The target was a Rieske domain-containing protein from Alphaproteobacteria.

Target sequence: MSENGWHAICQNTDIDEGGMLPFEVGNFQVALYKVNGEIFATDNVCTHGMALLTDGFLDDDVVECPLHGGMFNVKTGKALCEPVDCDVKVYKTRQVDDRIEVLLSE

Starting antibody Fv, numbered sequentially along each chain: VH: QVQLVQSGAEMKKPGASVKVSCKASGYTFTSSFMHWVRQAPGQGLEWMGWIIPFSGYTNYAQKFQDWVTMTRDTSINTAYMELRLRSDDTAVYYCARRSGEPGSNGAGDWGQGTLVTVSS VL: DIQMTQSPSFLSASVGDRVTITCRASQGIRNKLAWYQQKPGKAPKLLIYAASNLQRGVPSRFGGSGSGTEFTLTISSLQPEDFATYYCQQVLRTPKTFGPGTKVEIK

Co-folded model of the target and the binder:
């Protein structure tokens, strides 16, 4: 259920440290990442191609796209390595008890 | 074939800085993480940090955060590690390329090491 | 920080022996563990990545297993060139800590 654009996505315990979780809400395809106990969220579609970031690899706060090896900072969305040259959109997250919510705005 | 060739040994005093170079060949320098690892004489391995050469983005062990700087020059395929030295920083310093194996995160190719000796 | 331990610290063995080295992490690291071999005066050499995968060019007598917090490196039939120090490393998150090493010497 959304409230002021906030959508409940998962529980914190649903994602392992250094792990990722895909989620779809409406037209949004969202990737979640756990880095040092904190959850971050971005678009899940790589800006270079049609690959999903959650099918790739997470090393610290850097996600690597599985197709062509483009890299993004999951906290800021910044493109860090070719072939990506556009940042990925980030979403605000919050934790209410164990529930993770993501702010999705149109 | 991947090669990482490091600069030569250095002798320094506490409070000086050292800048160790690591020249890469045999792969696309900008496509992989470069790690820096040190080993004090007779001791084990200690991870210091990594750099993504394409962007210059770095991540350091907290222990080194205030006195290490990792940089690169992509025009000559060279990574650098600069360290403000204390008396206990005598070690061999290695650069190491992250393995190309998907998801491995391990260091697959290593430089020959650079001995930095710190004496008062 | 994730602490890494290894046992034994030191091992004396003969050519042909089966050797097992254990590595333990202070918290779960899934399969994000690497094993390295280091000979005196040389850089470490990657043997095993992702806990169990043999790096290209490494002899098949080397094997890795484990997940979570406990991992093993096995050498099925020790060869003269295998006398070295072996390190594990967790590669889940910074700092990417190494184990203290296991020195394997000729008996």
């Amino acid at each position: 259920m959304s409230e002021n654009g906030w959508h409940a996505i998962c529980q914190n315990t649903d994602i392992d440290e250094g792990g990722m979780l895909p989620f779809e809400v409406g037209n949004f395809q969202v990737a979640l990442y756990k880095v040092n106990g904190e959850i971050f969220a971005t678009d899940n579609v790589c800006t270079h191609g049609m690959a999903l970031l959650t099918d790739g690899f997470l090393d610290d706060d850097v996600v690597e796209c599985p197709l062509h090896g483009g890299m993004f900072n999951v906290k800021t969305g910044k493109a860090l390595c070719e072939p990506v040259d556009c940042d990925v959109k980030v979403y605000k997250t919050r934790q209410v008890d164990d529930r993770i919510e993501v702010l999705l705005s149109e | 074939q991947v090669q990482l060739v490091q600069s030569g040994a250095e002798m320094k005093k506490p409070g000086a800085s050292v800048k160790v170079s690591c020249k890469a060949s045999g792969y696309t320098f900008t496509s992989s993480f470069m790690h820096w690892v040190r080993q004090a004489p007779g001791q084990g391995l200690e991870w210091m940090g990594w750099i993504i050469p394409f962007s210059g983005y770095t991540n350091y062990a907290q222990k080194f955060q205030d006195w290490v700087t990792m940089t690169r020059d992509t025009s000559i395929n060279t990574a650098y590690m600069e360290l403000r030295l204390r008396s206990d920083d005598t070690a061999v310093y290695y650069c190491a390329r992250r393995s190309g194996e998907p998801g491995s995160n391990g260091a697959g190719d290593w430089g020959q090491g650079t001995l930095v000796t710190v004496s008062s | 920080d994730i602490q890494m331990t290894q046992s034994p610290s030191f091992l004396s063995a003969s050519v042909g022996d089966r050797v097992t080295i254990t590595c333990r992490a202070s918290q779960g690291i899934r399969n994000k563990l690497a094993w390295y071999q280091q000979k005196p005066g040389k850089a470490p050499k990657l043997l095993i990545y992702a806990a169990s995968n043999l790096q290209r060019g490494v002899p098949s007598r080397f094997g890795g297993s484990g997940s979570g917090t406990e991992f093993t490196l096995t050498i099925s039939s020790l060869q003269p060139e295998d006398f070295a120090t072996y390190y594990c490393q967790q590669v889940l998150r910074t700092p990417k800590t190494f184990g203290p090493g296991t020195k394997v010497e000729i008996k």

All structures and binding outcomes here were predicted from models of the complex, not measured.

## Variant 1

Heavy F54D replaced a CDR-H2 phenylalanine that lay against target Cys81 and Glu82. Predicted affinity was higher than for the starting design, and this variant became the reference. Asp54 still touched Cys81 and hydrogen-bonded to the Glu82 backbone, while heavy Ser55 gained a main-chain hydrogen bond with target Leu80. These bonds probably outweighed both the like charge of Glu82 and the loss of light Arg93's salt bridge to target Glu17.

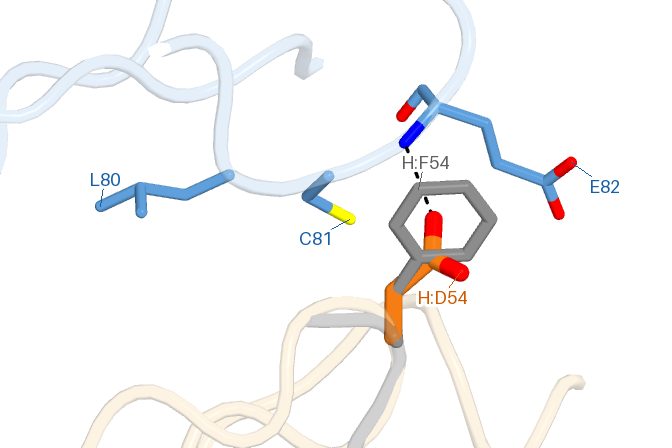
Heavy F54D beside target Leu80, Cys81 and Glu82, with the old side chain gray, the new one orange and target residues blue. These views use one predicted model apiece and draw its polar contacts as dashes; the text counts only contacts that most of the models share.

## Variant 2

Heavy Y57N + R98N + N105H and light R93D were combined. Tyr57 had hydrogen-bonded to target Asp61 and Asn73, Arg98 had paired with target Asp59 and Glu64, Asn105 had touched Asp59, and Arg93 had bonded to target Asn36. The variant was far less likely to bind, by the model, and had no reliable pose. Removing positive charge opposite an acidic surface may have contributed, but no single mutation could be blamed.

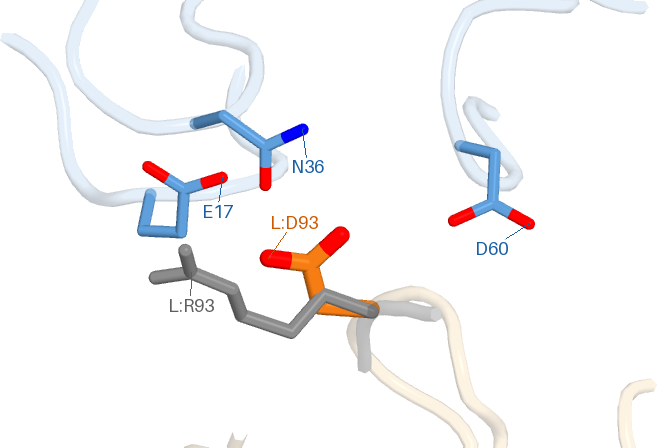
Light R93D with target Glu17, Asn36 and Asp60.

## Variant 3

Heavy I52F + N105V accompanied light R30S + K96R. On the target, Ile52 had contacted Val62, Met71 and Leu80; Asn105, Asp59; Arg30, Asp16 and Glu17; and Lys96, Asp59 and Asp60. Predicted affinity fell sharply, and the antibody could not be placed with confidence. A phenyl ring may have crowded the hydrophobic patch, although the mutations were not separated.

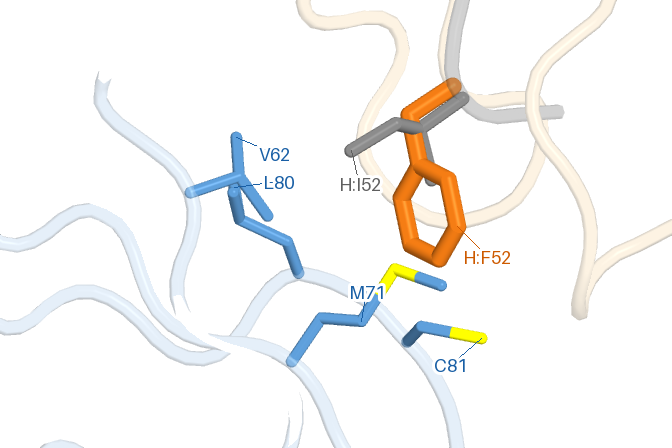
Heavy I52F with target Val62, Met71, Leu80 and Cys81.

## Variant 4

Heavy N105F changed a CDR-H3 asparagine that touched only target Asp59. The modelled interface improved, and the mutation joined F54D in the reference. Phe105 lay across target Phe57, Leu58 and Asp59. The larger ring probably buried nonpolar surface on this strand that asparagine could not reach.

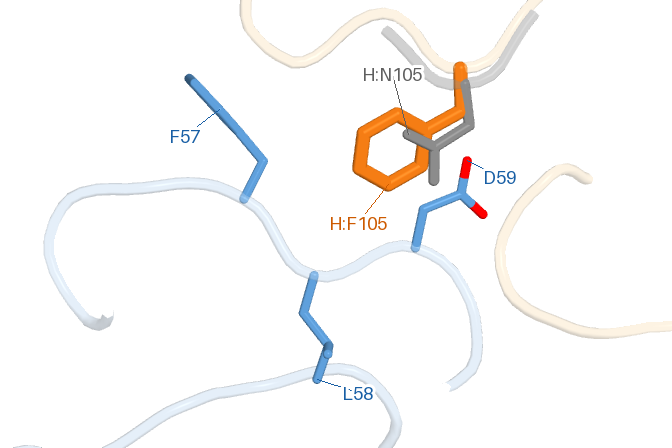
Heavy N105F with target Phe57, Leu58 and Asp59.

## Variant 5

Heavy I52V + S55N + P102S were made with light V91G. Ile52 had rested on target Val62, Met71 and Leu80, Ser55 had bonded to the Leu80 backbone, Pro102 had met target Phe57, and Val91 had grazed target Asp59. This was a much poorer predicted binder, with no dependable pose. Trimming several nonpolar side chains while altering a backbone-bonding serine plausibly loosened the fit.

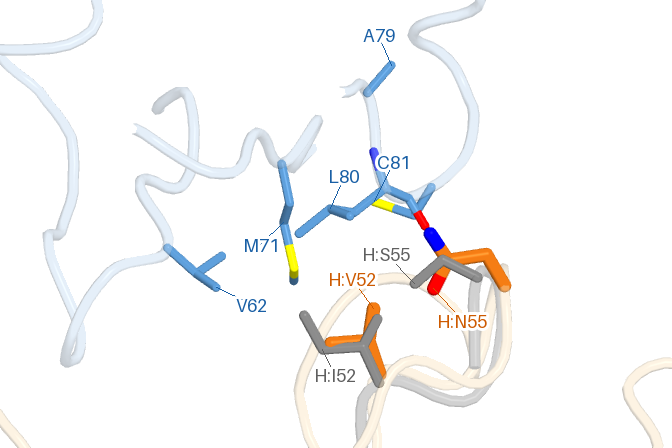
Heavy I52V + S55N with target Val62, Met71, Ala79, Leu80 and Cys81.

## Variant 6

Heavy F33Q + D54F + G100L + F105R altered all three heavy CDRs. Phe33 had covered target Asp59, Val62 and Met71, Asp54 had met target Cys81 and Glu82, and Phe105 had spanned target Phe57 to Asp59; Gly100 had no steady contact. The modelled interface deteriorated greatly.

The pose shifted. Gln33 retained only Met71, Phe54 lacked the bond to the Glu82 backbone, and Leu100 found no partner. Heavy Trp50 lost target Asp60, and heavy Ile52 lost Val62. Arg105 formed salt bridges with target Asp59 and Glu64, and light Lys32 reached Phe57, but these gains apparently could not offset the disrupted core.

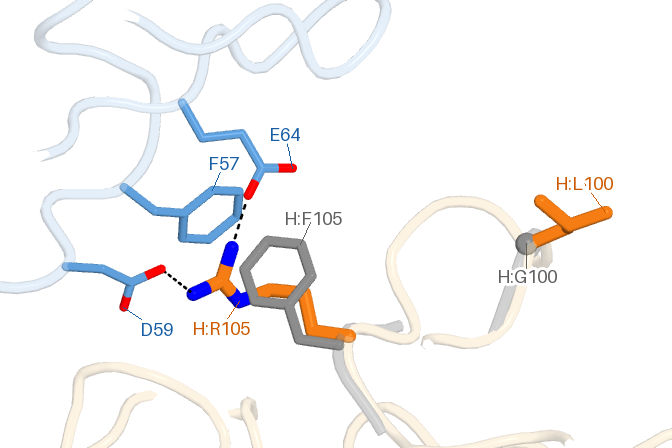
Heavy G100L + F105R with target Phe57, Asp59 and Glu64.

## Variant 7

Heavy Y57N was tested alone. The CDR-H2 tyrosine had hydrogen-bonded to target Asp61 and Asn73 while lying against Asp61, Val62 and Leu80. Predicted affinity was far lower, and no trustworthy pose emerged. Asparagine can hydrogen-bond, but probably lacked the reach and ring surface needed here. This mutation could by itself have accounted for the result of variant 2.

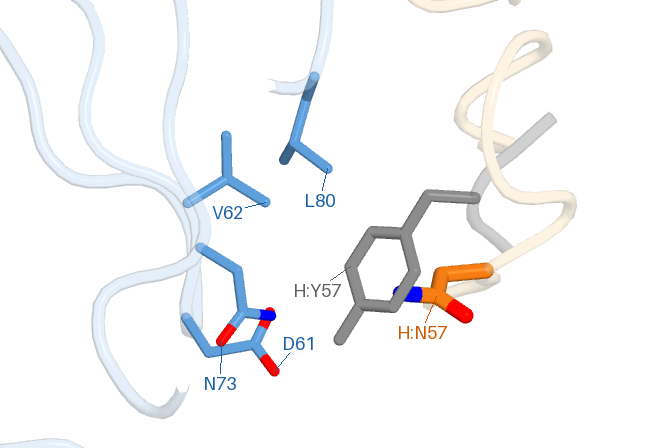
Heavy Y57N with target Asp61, Val62, Asn73 and Leu80.

## Variant 8

Heavy D54E + Y57D + P102V + F105Q changed CDR-H2 and CDR-H3 together. Asp54 had bonded to the target Glu82 backbone, Tyr57 to target Asp61 and Asn73, and Pro102 and Phe105 had both touched target Phe57. The combination was expected to reduce affinity severely, and its placement was uncertain. Losing the tyrosine may have sufficed, particularly with a carboxylate substituted near Asp61.

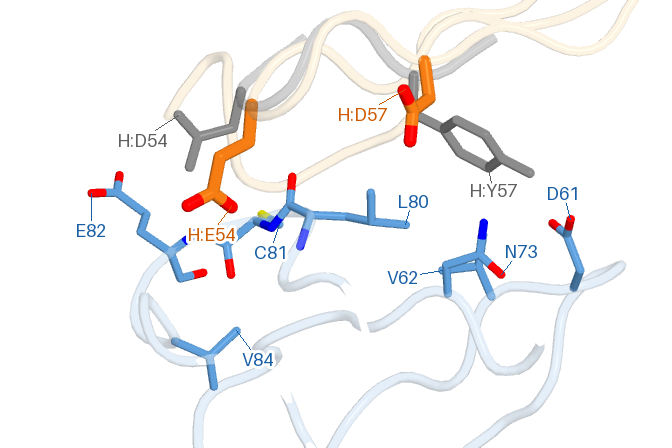
Heavy D54E + Y57D with target Asp61, Val62, Asn73, Leu80, Cys81, Glu82 and Val84.

## Variant 9

Light R30T shortened a CDR-L1 arginine that touched target Asp16 and hydrogen-bonded to the Glu17 backbone. Predicted affinity was essentially unchanged, so the reference was kept. Thr30 made no persistent contact with the target, suggesting that the arginine's interactions with this loop had contributed little.

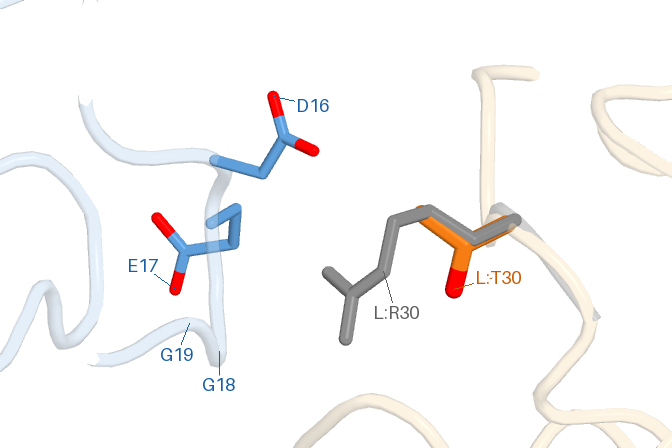
Light R30T with target Asp16, Glu17, Gly18 and Gly19.

## Variant 10

Heavy F33H put a smaller, more polar ring in place of the CDR-H1 phenylalanine covering target Asp59, Val62 and Met71. The result was a poorer predicted binder. His33 reached only Met71, and heavy Trp50 no longer rested against target Asp60. Like glutamine in variant 6, histidine seemed unable to fill this largely nonpolar site.

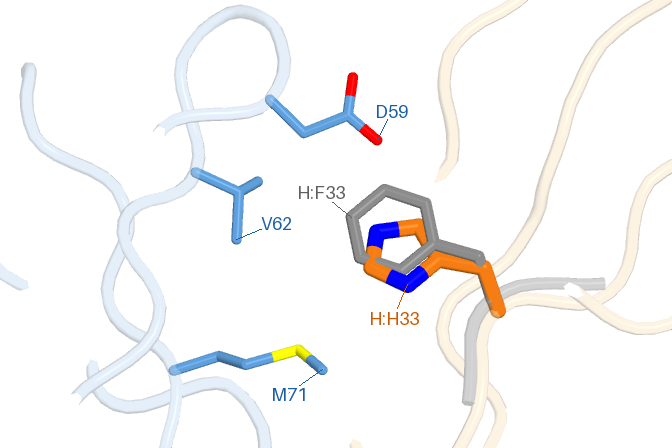
Heavy F33H with target Asp59, Val62 and Met71.

## Variant 11

Light K96W replaced the CDR-L3 lysine that formed salt bridges with target Asp59 and Asp60. By the model, binding became far less likely, and no pose was convincing. A bulky, neutral indole could not balance the carboxylates and may have crowded them. Charge alone was not shown to suffice, since arginine had appeared here only among the other mutations of variant 3.

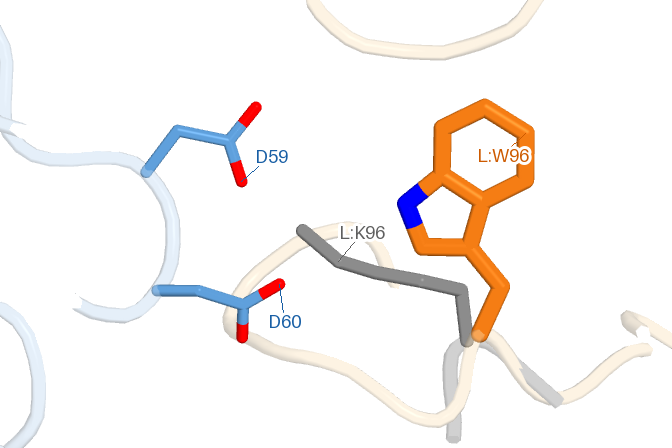
Light K96W with target Asp59 and Asp60.

## Variant 12

Heavy S31N enlarged a CDR-H1 serine that only brushed target Met71 and Cys81. The modelled interface was about as good as before, and the mutation was not retained. Asn31 also grazed target Glu82, but its contacts were probably too marginal to matter.

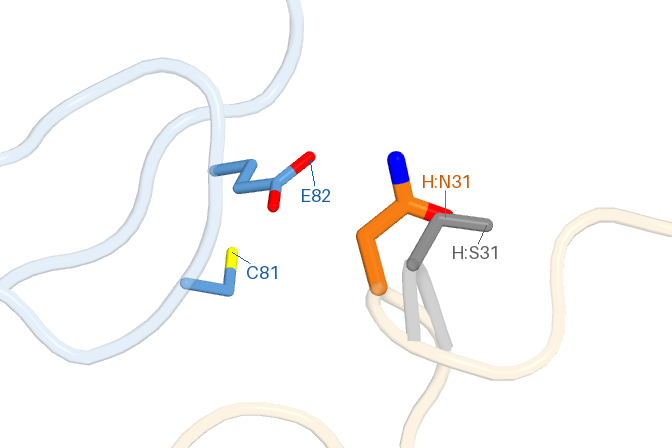
Heavy S31N with target Cys81 and Glu82.

## Variant 13

Heavy G103D + A107L were paired with light R93K + T94S. In CDR-H3, Gly103 had skimmed target Phe57 and Ala107 had no steady contact. In CDR-L3, Arg93 had touched target Glu17 in the reference, and Thr94 had hydrogen-bonded to target Asp60. Together the mutations were expected to enhance affinity, and all were carried into the new reference.

Each new residue behaved much like its predecessor, with Ser94 preserving both the hydroxyl and the bonds to Asp60. The contacts therefore did not explain the gain, and no individual mutation could be credited.

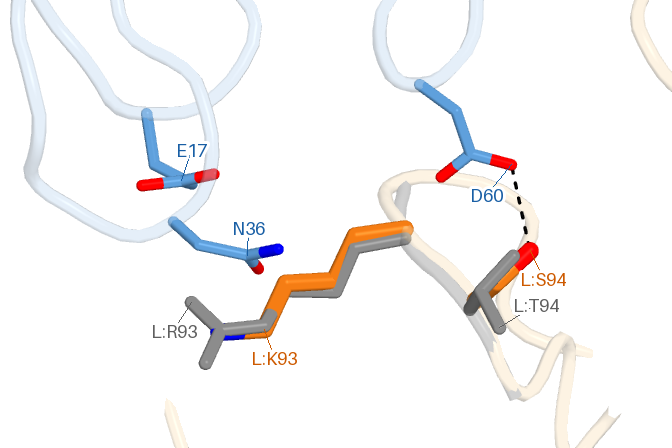
Light R93K + T94S with target Glu17, Asn36 and Asp60.

## Variant 14

Heavy F33Y added a hydroxyl to the ring that sat on target Asp59, Val62 and Met71. Predicted affinity was lower. Tyr33 kept Val62 and Met71 but lost Asp59, as glutamine and histidine had. The site appeared to suit the shape and nonpolar character of phenylalanine in particular.

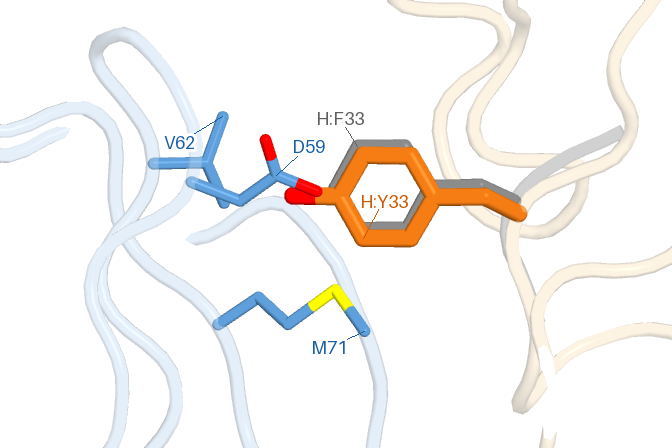
Heavy F33Y with target Asp59, Val62 and Met71.

## Variant 15

Heavy Y57S exchanged the tyrosine contacting target Asp61, Val62, Asn73 and Leu80 for a small residue that also bore a hydroxyl. The variant was a far poorer predicted binder and lacked a credible pose. As with asparagine, a short polar side chain apparently could not replace a ring that both covered nonpolar surface and held its hydroxyl within reach of the target.

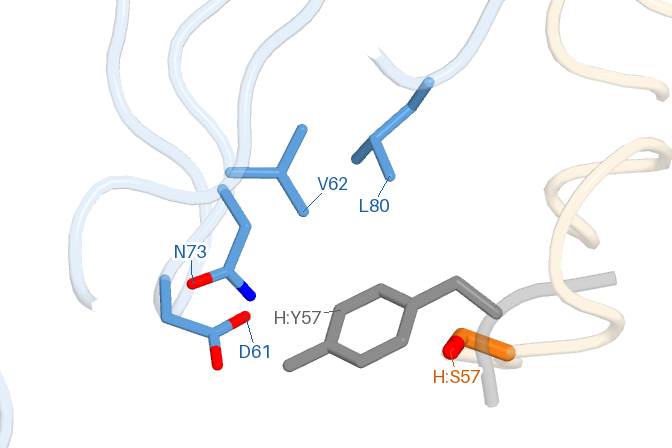
Heavy Y57S with target Asp61, Val62, Asn73 and Leu80.

## Variant 16

Heavy S55N altered the CDR-H2 serine that touched target Leu80 and bonded to its backbone through both side chain and main chain. The modelled interface deteriorated sharply. Asn55 kept the packing and the main-chain bond but lost the side-chain bond, suggesting that a short hydroxyl was needed so close to the target loop. The same mutation may have contributed to the result of variant 5.

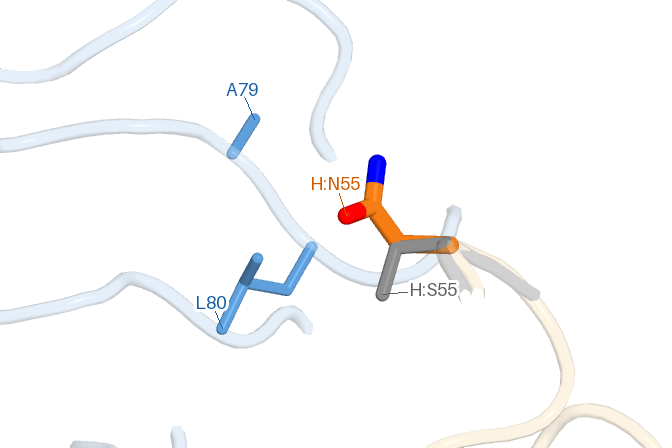
Heavy S55N with target Ala79 and Leu80.

## The resulting design

Variant 13 was the best overall, carrying heavy F54D + G103D + N105F + A107L and light R93K + T94S. It was a far better predicted binder than the starting design, with a confidently modelled interface.

Final sequence: VH: QVQLVQSGAEMKKPGASVKVSCKASGYTFTSSFMHWVRQAPGQGLEWMGWIIPDSGYTNYAQKFQDWVTMTRDTSINTAYMELRLRSDDTAVYYCARRSGEPDSFGLGDWGQGTLVTVSS VL: DIQMTQSPSFLSASVGDRVTITCRASQGIRNKLAWYQQKPGKAPKLLIYAASNLQRGVPSRFGGSGSGTEFTLTISSLQPEDFATYYCQQVLKSPKTFGPGTKVEIK

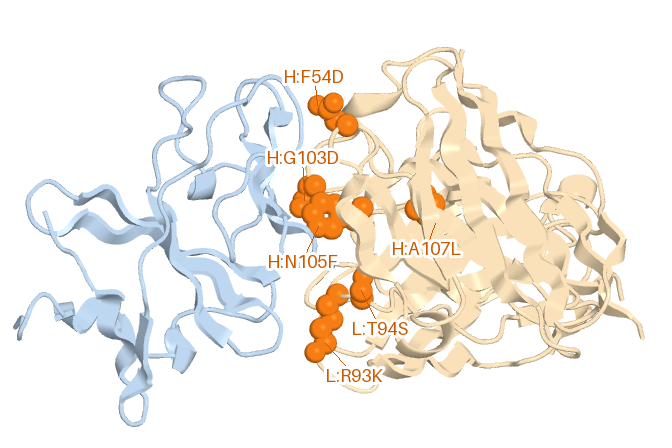
The final complex, with the target pale blue, the binder pale orange and side chains that differ from the start as orange spheres.

The predictions favored a nonpolar core over target Val62, Met71 and Leu80, built from heavy Phe33, Trp50, Ile52 and Tyr57, with the tyrosine also bonding to target Asp61 and Asn73. Beside it, they favored small hydrogen-bonding residues, heavy Asp54 and Ser55, against the backbone of the target's Leu80 to Glu82 loop, and an aromatic ring at heavy 105 over target Phe57 and Leu58.

The acidic cluster of target Asp59, Asp60 and Glu64 was met by the positive charges of light Lys96 and heavy Arg98, with hydrogen bonds to Asp60 from heavy Trp50, heavy Asn59 and light Ser94. Among these, only Lys96 was tested alone. Light 30 and heavy 31 tolerated the substitutions tried. The changes to avoid, by the model, were shortening heavy Tyr57, making heavy Phe33 more polar, enlarging heavy Ser55 and replacing light Lys96 with a bulky neutral residue.